Client: A tryptophan sits among arginine-rich strands at this site on a Nudix hydrolase domain-containing protein from Candidatus Kaiserbacteria. How does the 76-residue minibinder meet it?

Target: MRPQRLRAVALVVVNPAGEILVLQEFVSKPTLGKFAGMFSVPMETCHHGEPDLLALKRLHDEELTGLPFMGKPTRIGAYRVAPQAWAKLYTMSVERVAPIIGQTFEVGNHQWVPVQDALGLWLRRGAPEMIQDYAAGHRNVVRRACIDVPHSELMRA

Starting binder: MEELKKLPKEEFKAYMVAEYERLQKKDTVTYDEFLFLMDLVAVFVEHYDLTEEDEELANKIFVENDDKYQEQFYNQ

This is the structural model for those sequences.
């Protein structure tokens, strides 16, 4: 039997000022290159076989509640963030409206930042490449974003 | 997929293209078929030295495979 694969959608949300939405991770998952305190863009794990648009809708309803998305999501690319994990990146625009954003156990502290400031944050694996591709205007790219975590850090409790 | 990584680039590319063409001819593709072709594209990009033409091919196959799978759900 084939091993379980993980698939996620990720979203660069852009306001009229050209700032993007970042958030802070509260839960470490070292095999995904994610440690508590790191920043990222909004992401949602897809259910088995689920089309991307349904996962994006759930992402909005659970984490981005109250943001008035405009238009259709635009696909930027696919990023291999771990040996058996894919993230597919989209971008969407919003009007600048009062940001009531849903916090979960896994993420919070949502902030609008200029792209250059986002690139200076302590970003989870894959997020630097995603933000750079967004900023460059790239479309439909395929990237490897697997960054090995030092073995000594993985063995620390 | 580990056995496939042992192929020379041009043989791997031919295998990937053949799988892409096979799936494009089907009315519907399964989730496992979709993911397998995505994995082939990932290996092609990660494991081999690509020309600009190879990169364009990889991106085309990604787009076509993704579009075919996603669009199966929009016509229902």
């Amino acid at each position: 039997m084939r091993p379980q694969r993980l698939r996620a959608v990720a979203l660069v949300v852009v306001n009229p000022a050209g700032e993007i939405l970042v958030l802070q991770e509260f839960v470490s998952k070292p095999t995904l290159g994610k440690f508590a305190g790191m920043f990222s863009v909004p992401m949602e794990t897809c259910h088995h076989g689920e089309p991307d648009l349904l996962a994006l809708k759930r992402l909005h309803d659970e984490e981005l509640t109250g943001l008035p998305f405009m238009g259709k999501p635009t696909r930027i690319g696919a990023y291999r963030v771990a040996p058996q994990a894919w993230a597919k990146l989209y971008t969407m625009s919003v009007e600048r409206v009062a940001p009531i954003i849903g916090q979960t156990f896994e993420v919070g502290n949502h902030q609008w930042v200029p792209v250059q400031d986002a690139l200076g944050l302590w970003l989870r694996r894959g997020a630097p490449e995603m933000i750079q591709d967004y900023a460059a205007g790239h479309r439909n790219v395929v990237r490897r974003a697997c960054i090995d975590v030092p073995h000594s850090e993985l063995m620390r409790a | 997929m580990e056995e496939l990584k042992k192929l020379p680039k041009e043989e791997f590319k031919a295998y990937m293209v053949a799988e892409y063409e096979r799936l494009q001819k089907k009315d519907t593709v399964t989730y496992d078929e979709f993911l397998f072709l995505m994995d082939l594209v990932a290996v092609f990009v990660e494991h081999y030295d690509l020309t600009e033409e190879d990169e364009e091919l990889a991106n085309k196959i990604f787009v076509e495979n993704d579009d075919k799978y996603q669009e199966q759900f929009y016509n229902q």

Consultant: Binder helix 3 covers that residue, the target's Trp86, while helix 4 reaches the target's Arg75, Lys88 and the loop around Pro51. All structures and binding effects here, however plausible, are computed rather than measured. Each trial mutates the reference, the best binder so far.

Client: Should I expect p.Val63Ile to leave binding intact, or change it?

Consultant: Change it, for the worse, the prediction says. On helix 4, either side chain touches the target's Asn140, but the binder's neighbouring Phe62 loses its contact there, perhaps disturbed by the added bulk. The start remains the reference.

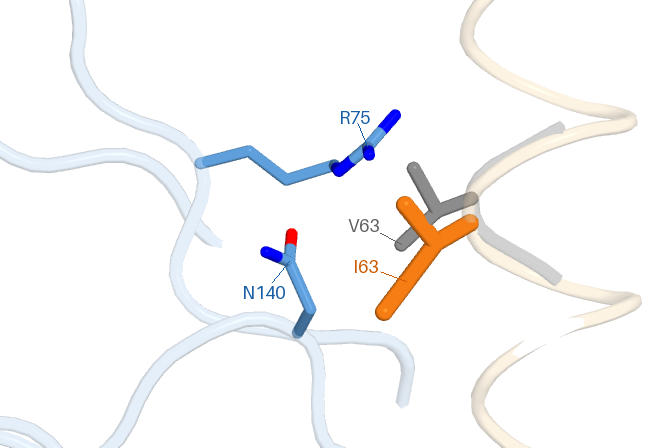
Binder p.Val63Ile near target Arg75 and Asn140, with the old side chain gray, the new orange and target residues blue. Throughout, dashed lines are the polar contacts of just the one model drawn; some don't hold up in repeat predictions, and the text doesn't count them.

Client: Describe the change in predicted affinity from p.Phe36Leu.

Consultant: It falls sharply, leaving no reliable bound arrangement. The binder's Phe36, on helix 3, has no lasting target contact, so the interface doesn't explain this. The ring may support the binder's own fold.

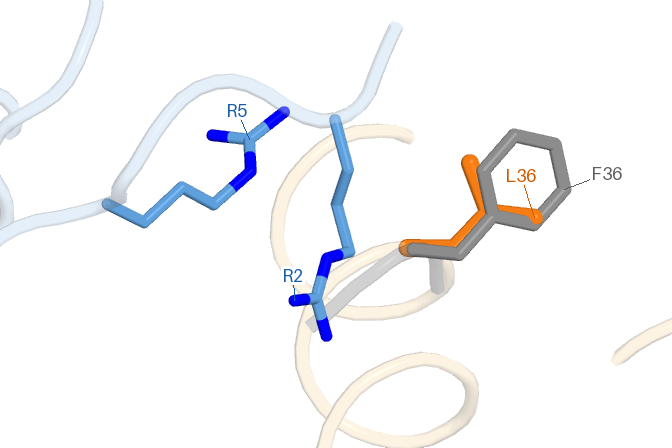
Binder p.Phe36Leu with target Arg2 and Arg5.

Client: Does the variant with p.Glu46Leu and p.Asp67Glu lose affinity?

Consultant: Yes, much predicted affinity is lost, and its placement becomes uncertain. Binder Glu46, on helix 3, ordinarily forms a salt bridge with target Arg80, as does binder Asp67, on helix 4, with target Arg75. Removing one acid or lengthening the other could be responsible.

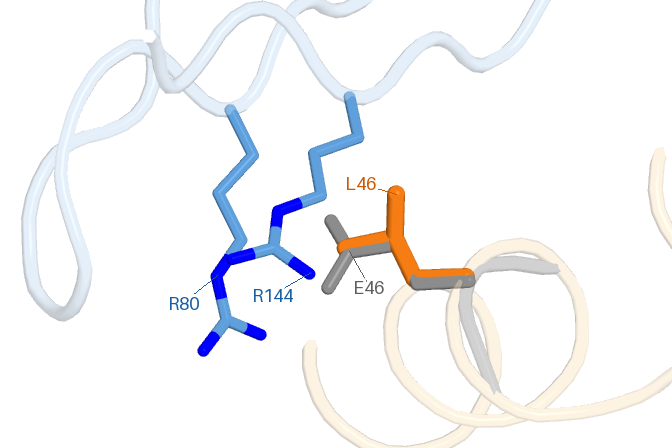
Binder p.Glu46Leu, overlaid on the earlier pose, with target Arg80 and Arg144.

Client: Is binding worse or better with p.Asp39Glu?

Consultant: Worse, as modelled. Both acids bridge from helix 3 to the target's Arg5, so the contacts offer no clear reason.

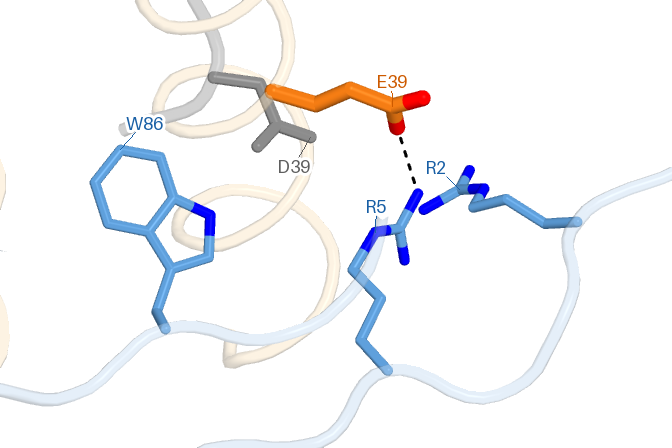
Binder p.Asp39Glu with target Arg2, Arg5 and Trp86.

Client: Is p.Phe62Gln likely to strengthen binding?

Consultant: No, it is predicted to weaken it greatly. The ring on helix 4 nestles against the target's Arg75, Gly77, Ala78, Lys88, Asn140 and Val142. Glutamine yields no convincing complex, probably because a flexible polar chain cannot replace that broad nonpolar surface.

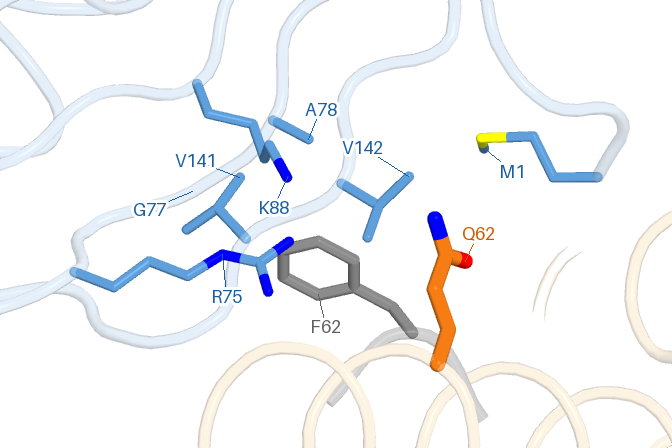
Binder p.Phe62Gln with target Arg75, Gly77, Ala78, Lys88 and Val142.

Client: Characterise the effect of p.Phe73Leu.

Consultant: Favourable: predicted binding improves. Phenylalanine, late in helix 4, touches the target's Pro51; leucine touches target Gly49 too, and may fit this loop better. That is a partial explanation, since losses elsewhere include binder Tyr31's hydrogen bond to target Arg7 and binder Glu46's salt bridge. This variant becomes the reference.

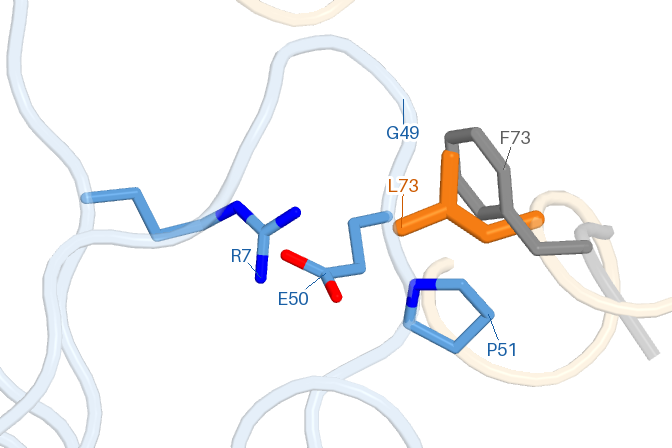
Binder p.Phe73Leu, with the old binder overlaid on the new pose, near target Gly49 and Pro51.

Client: Should I expect p.Tyr74Ala to leave binding intact, or change it?

Consultant: Expect a change for the worse. The helix 4 tyrosine rests against the target's Pro51 and Leu53, whereas alanine only grazes the proline. New contacts from binder Glu46 to target Arg143 and Arg144 apparently don't compensate, and tyrosine stays.

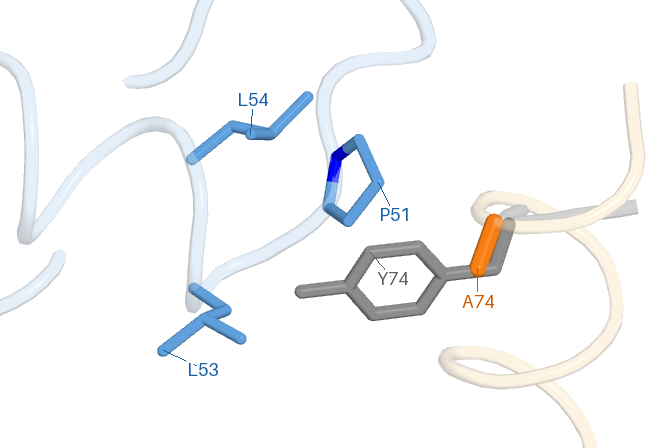
Binder p.Tyr74Ala with target Pro51, Leu53 and Leu54.

Client: How does predicted affinity change with p.Asp66Glu plus p.Leu73Val?

Consultant: It falls steeply, with no dependable docking. In the reference, binder Asp66 on helix 4 pairs with the target's Arg75 and Lys88, and binder Leu73 lies on target Gly49 and Pro51. A longer acid may misalign, or valine may fall short; this trial cannot separate them.

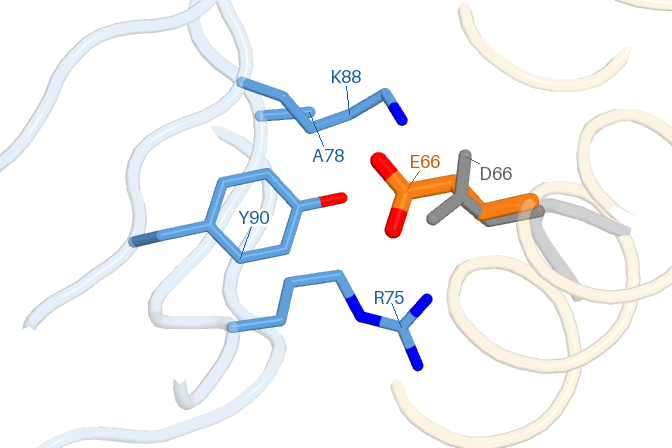
Binder p.Asp66Glu, overlaid on the earlier pose, with target Arg75, Lys88 and Tyr90.

Client: Does the variant with p.Asp39Glu and p.Gln70Lys lose affinity?

Consultant: Yes, the predicted loss is large, and no trustworthy complex emerges. Binder Asp39 only brushes target Arg80 and Trp86 in this reference, but binder Gln70, on helix 4, hydrogen-bonds to the side chain and backbone of target Asp52. Lysine has an attractive charge yet cannot both donate and accept as an amide does. That may matter, though neither mutation is isolated here.

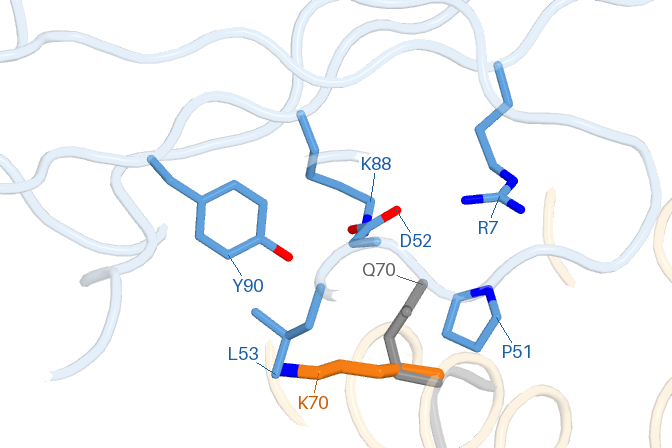
Binder p.Gln70Lys, overlaid on the earlier pose, with target Pro51, Asp52 and Leu53.

Client: Is binding worse or better with p.Gln70Arg and p.Tyr74Ile?

Consultant: Far worse in the prediction, with no clear binding position. The pair replaces both the amide holding target Asp52 and the ring covering target Pro51 and Leu53. Either loss could hurt, as could adding positive charge near an already basic surface.

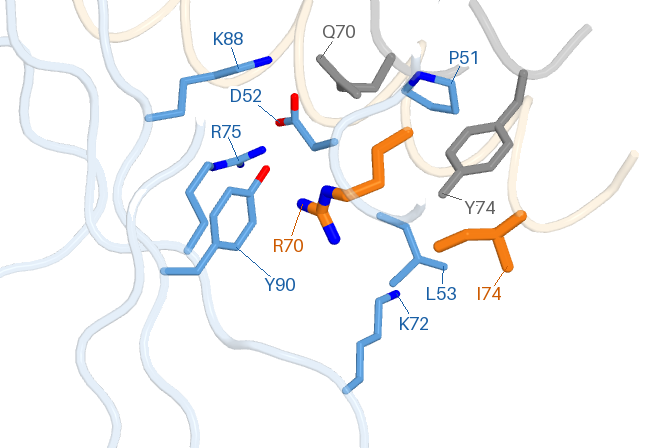
Binder p.Gln70Arg and p.Tyr74Ile with target Pro51, Asp52, Leu53 and Lys88.

Client: Is p.Val41Tyr likely to strengthen binding?

Consultant: No, modelled binding weakens markedly. Tyrosine, on helix 3, keeps valine's contact with target Val142 and adds a hydrogen bond to the backbone of target Asn140. Despite other gains, binder Met38, Glu46 and Phe62 lose touch with target Trp86, Arg144 and Gly77, respectively. The large ring seems to shift the surrounding interface.

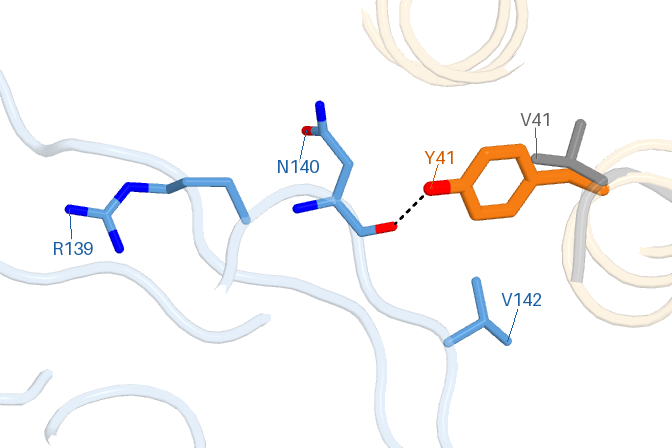
Binder p.Val41Tyr, with the old binder overlaid on the new pose, near target Asn140 and Val142.

Client: Characterise the effect of p.Ala42Phe.

Consultant: Favourable: computed binding improves. Alanine, on helix 3, touches the target's Trp86 and Arg144; phenylalanine spreads across its Ala78, Tyr79, Arg80, Trp86 and Val142, apparently filling spare room over the strands. Binder Phe34 also reaches that tryptophan, and binder Tyr31 regains its hydrogen bond. The reference now carries Phe42 and Leu73.

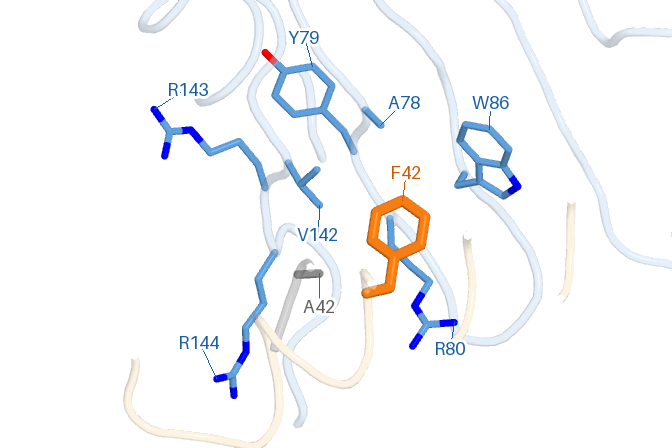
Binder p.Ala42Phe with target Ala78, Tyr79, Arg80, Trp86 and Val142.

Client: Should I expect p.Val63Asp to leave binding intact, or change it?

Consultant: Expect a change much for the worse. Valine leans on the target's Asn140, while the aspartate variant cannot be placed reliably. Partly burying a charge probably costs more than the nearby arginines repay.

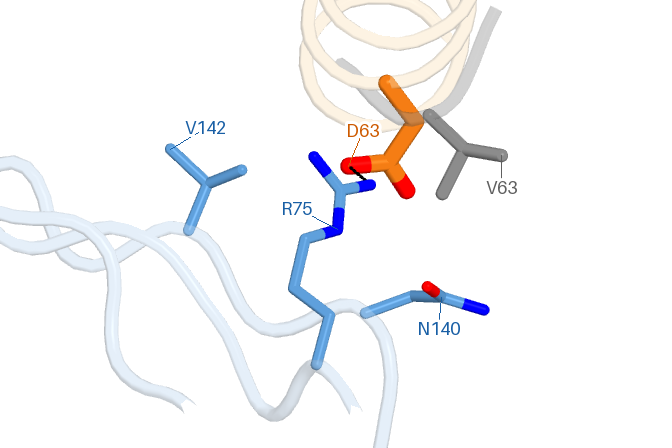
Binder p.Val63Asp with target Arg75, Asn140 and Val142.

Client: Describe the change in predicted affinity from p.Asn59Asp.

Consultant: It drops heavily, and the bound geometry becomes uncertain. In the reference, this helix 4 asparagine touches target Val141 and hydrogen-bonds to the backbone of target Val142. Aspartate is similar in shape but charged and unable to donate a hydrogen bond, which may explain the drop.

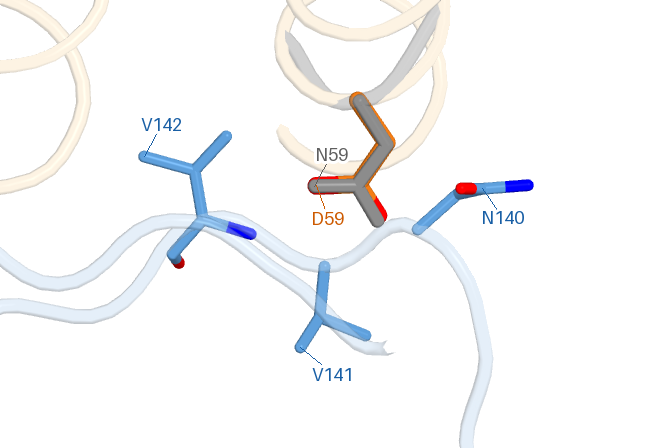
Binder p.Asn59Asp, overlaid on the earlier pose, with target Asn140, Val141 and Val142.

Client: Does the p.Phe42Val variant lose affinity?

Consultant: Yes, a great deal of predicted affinity is lost. Valine still meets the target's Trp86 and Val142 but misses its Ala78, Tyr79 and Arg80, and binder Phe34 leaves the tryptophan. Being nonpolar seems insufficient without the ring's reach, so phenylalanine stays.

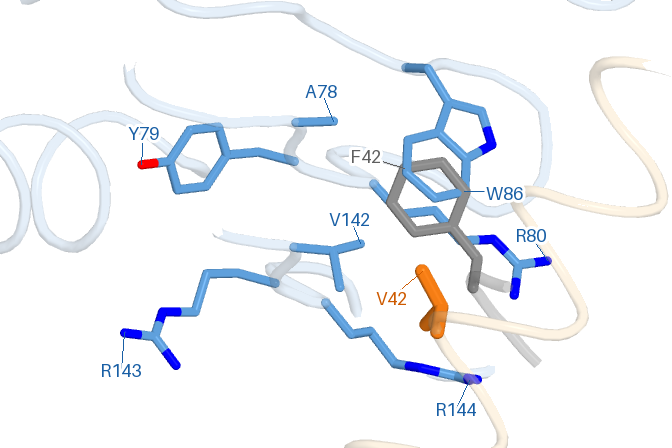
Binder p.Phe42Val with target Ala78, Tyr79, Arg80, Trp86 and Val142.

Client: Is binding worse or better with p.Asp39Glu and p.Leu73Met?

Consultant: Better, as predicted, and both enter the reference. Aspartate bridges to target Arg5 and Arg80, glutamate only to the latter. Methionine keeps leucine's contact with target Pro51, while binder Tyr69 gains packing and a backbone hydrogen bond at target Gly49. Neither mutation can take sole credit. Glutamate alone fares worse in the starting binder, so its effect may depend on its surroundings, or methionine may outweigh it.

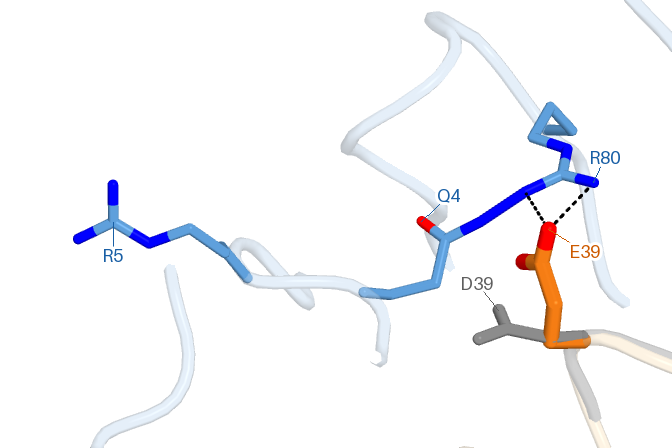
Binder p.Asp39Glu with target Gln4, Arg5 and Arg80.

Client: Are p.Glu2Phe and p.Phe62Ala together likely to strengthen binding?

Consultant: No, they are predicted to weaken it. Binder Glu2, on helix 1, has no persistent target contact, and its replacement merely skims target Met1. At binder position 62, the ring's broad packing shrinks to a faint touch on target Val142. That is the likelier cause, though the mutations come together. The reference stands.

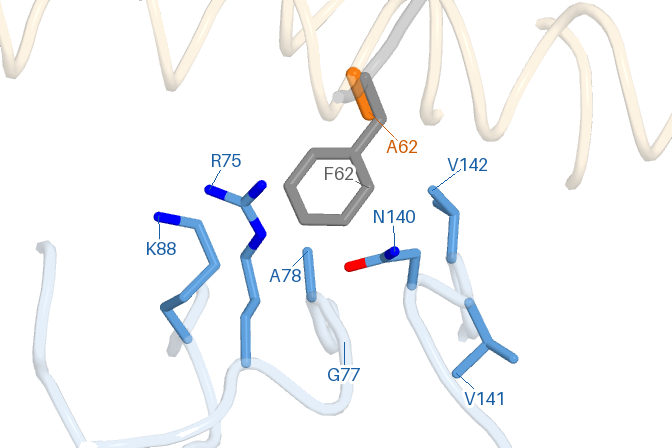
Binder p.Phe62Ala with target Arg75, Gly77, Ala78, Lys88 and Val142.

Client: Which design is best overall?

Consultant: The one carrying p.Asp39Glu, p.Ala42Phe and p.Phe73Met relative to the start. It is predicted to bind far better than the starting binder, with a confidently modelled interface.

Final binder: MEELKKLPKEEFKAYMVAEYERLQKKDTVTYDEFLFLMELVFVFVEHYDLTEEDEELANKIFVENDDKYQEQMYNQ

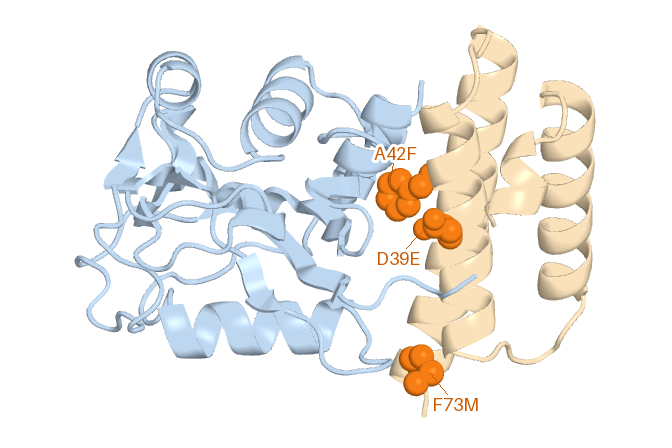
The final complex, with the target pale blue, the binder pale orange and side chains that differ from the start as orange spheres.

Client: So what does this target want from a binder?

Consultant: The predictions favour aromatic rings at binder positions 42 and 62, spread over the target's strands beside Trp86 and Gly77 respectively, with compact valines at binder positions 41 and 63. Around them, the best design places acids at 39 and 46 against target Arg80, and at 66 and 67 against the target's Arg75 and Lys88 patch, although their individual contributions are unresolved.

They also favour amides in the binder: Asn59 and, less certainly, Gln70, which holds target Asp52. Over the target's Pro51 and Leu53, they prefer leucine or methionine at binder position 73 and tyrosine at 74.

They argue against shrinking the rings, enlarging the valines, or putting acids at binder positions 59 and 63 merely because the target is basic. A positive charge at binder position 70 looks risky, though it appears only in paired mutations. They also favour keeping the binder's Phe36, a reminder that a residue can matter without steadily touching the target.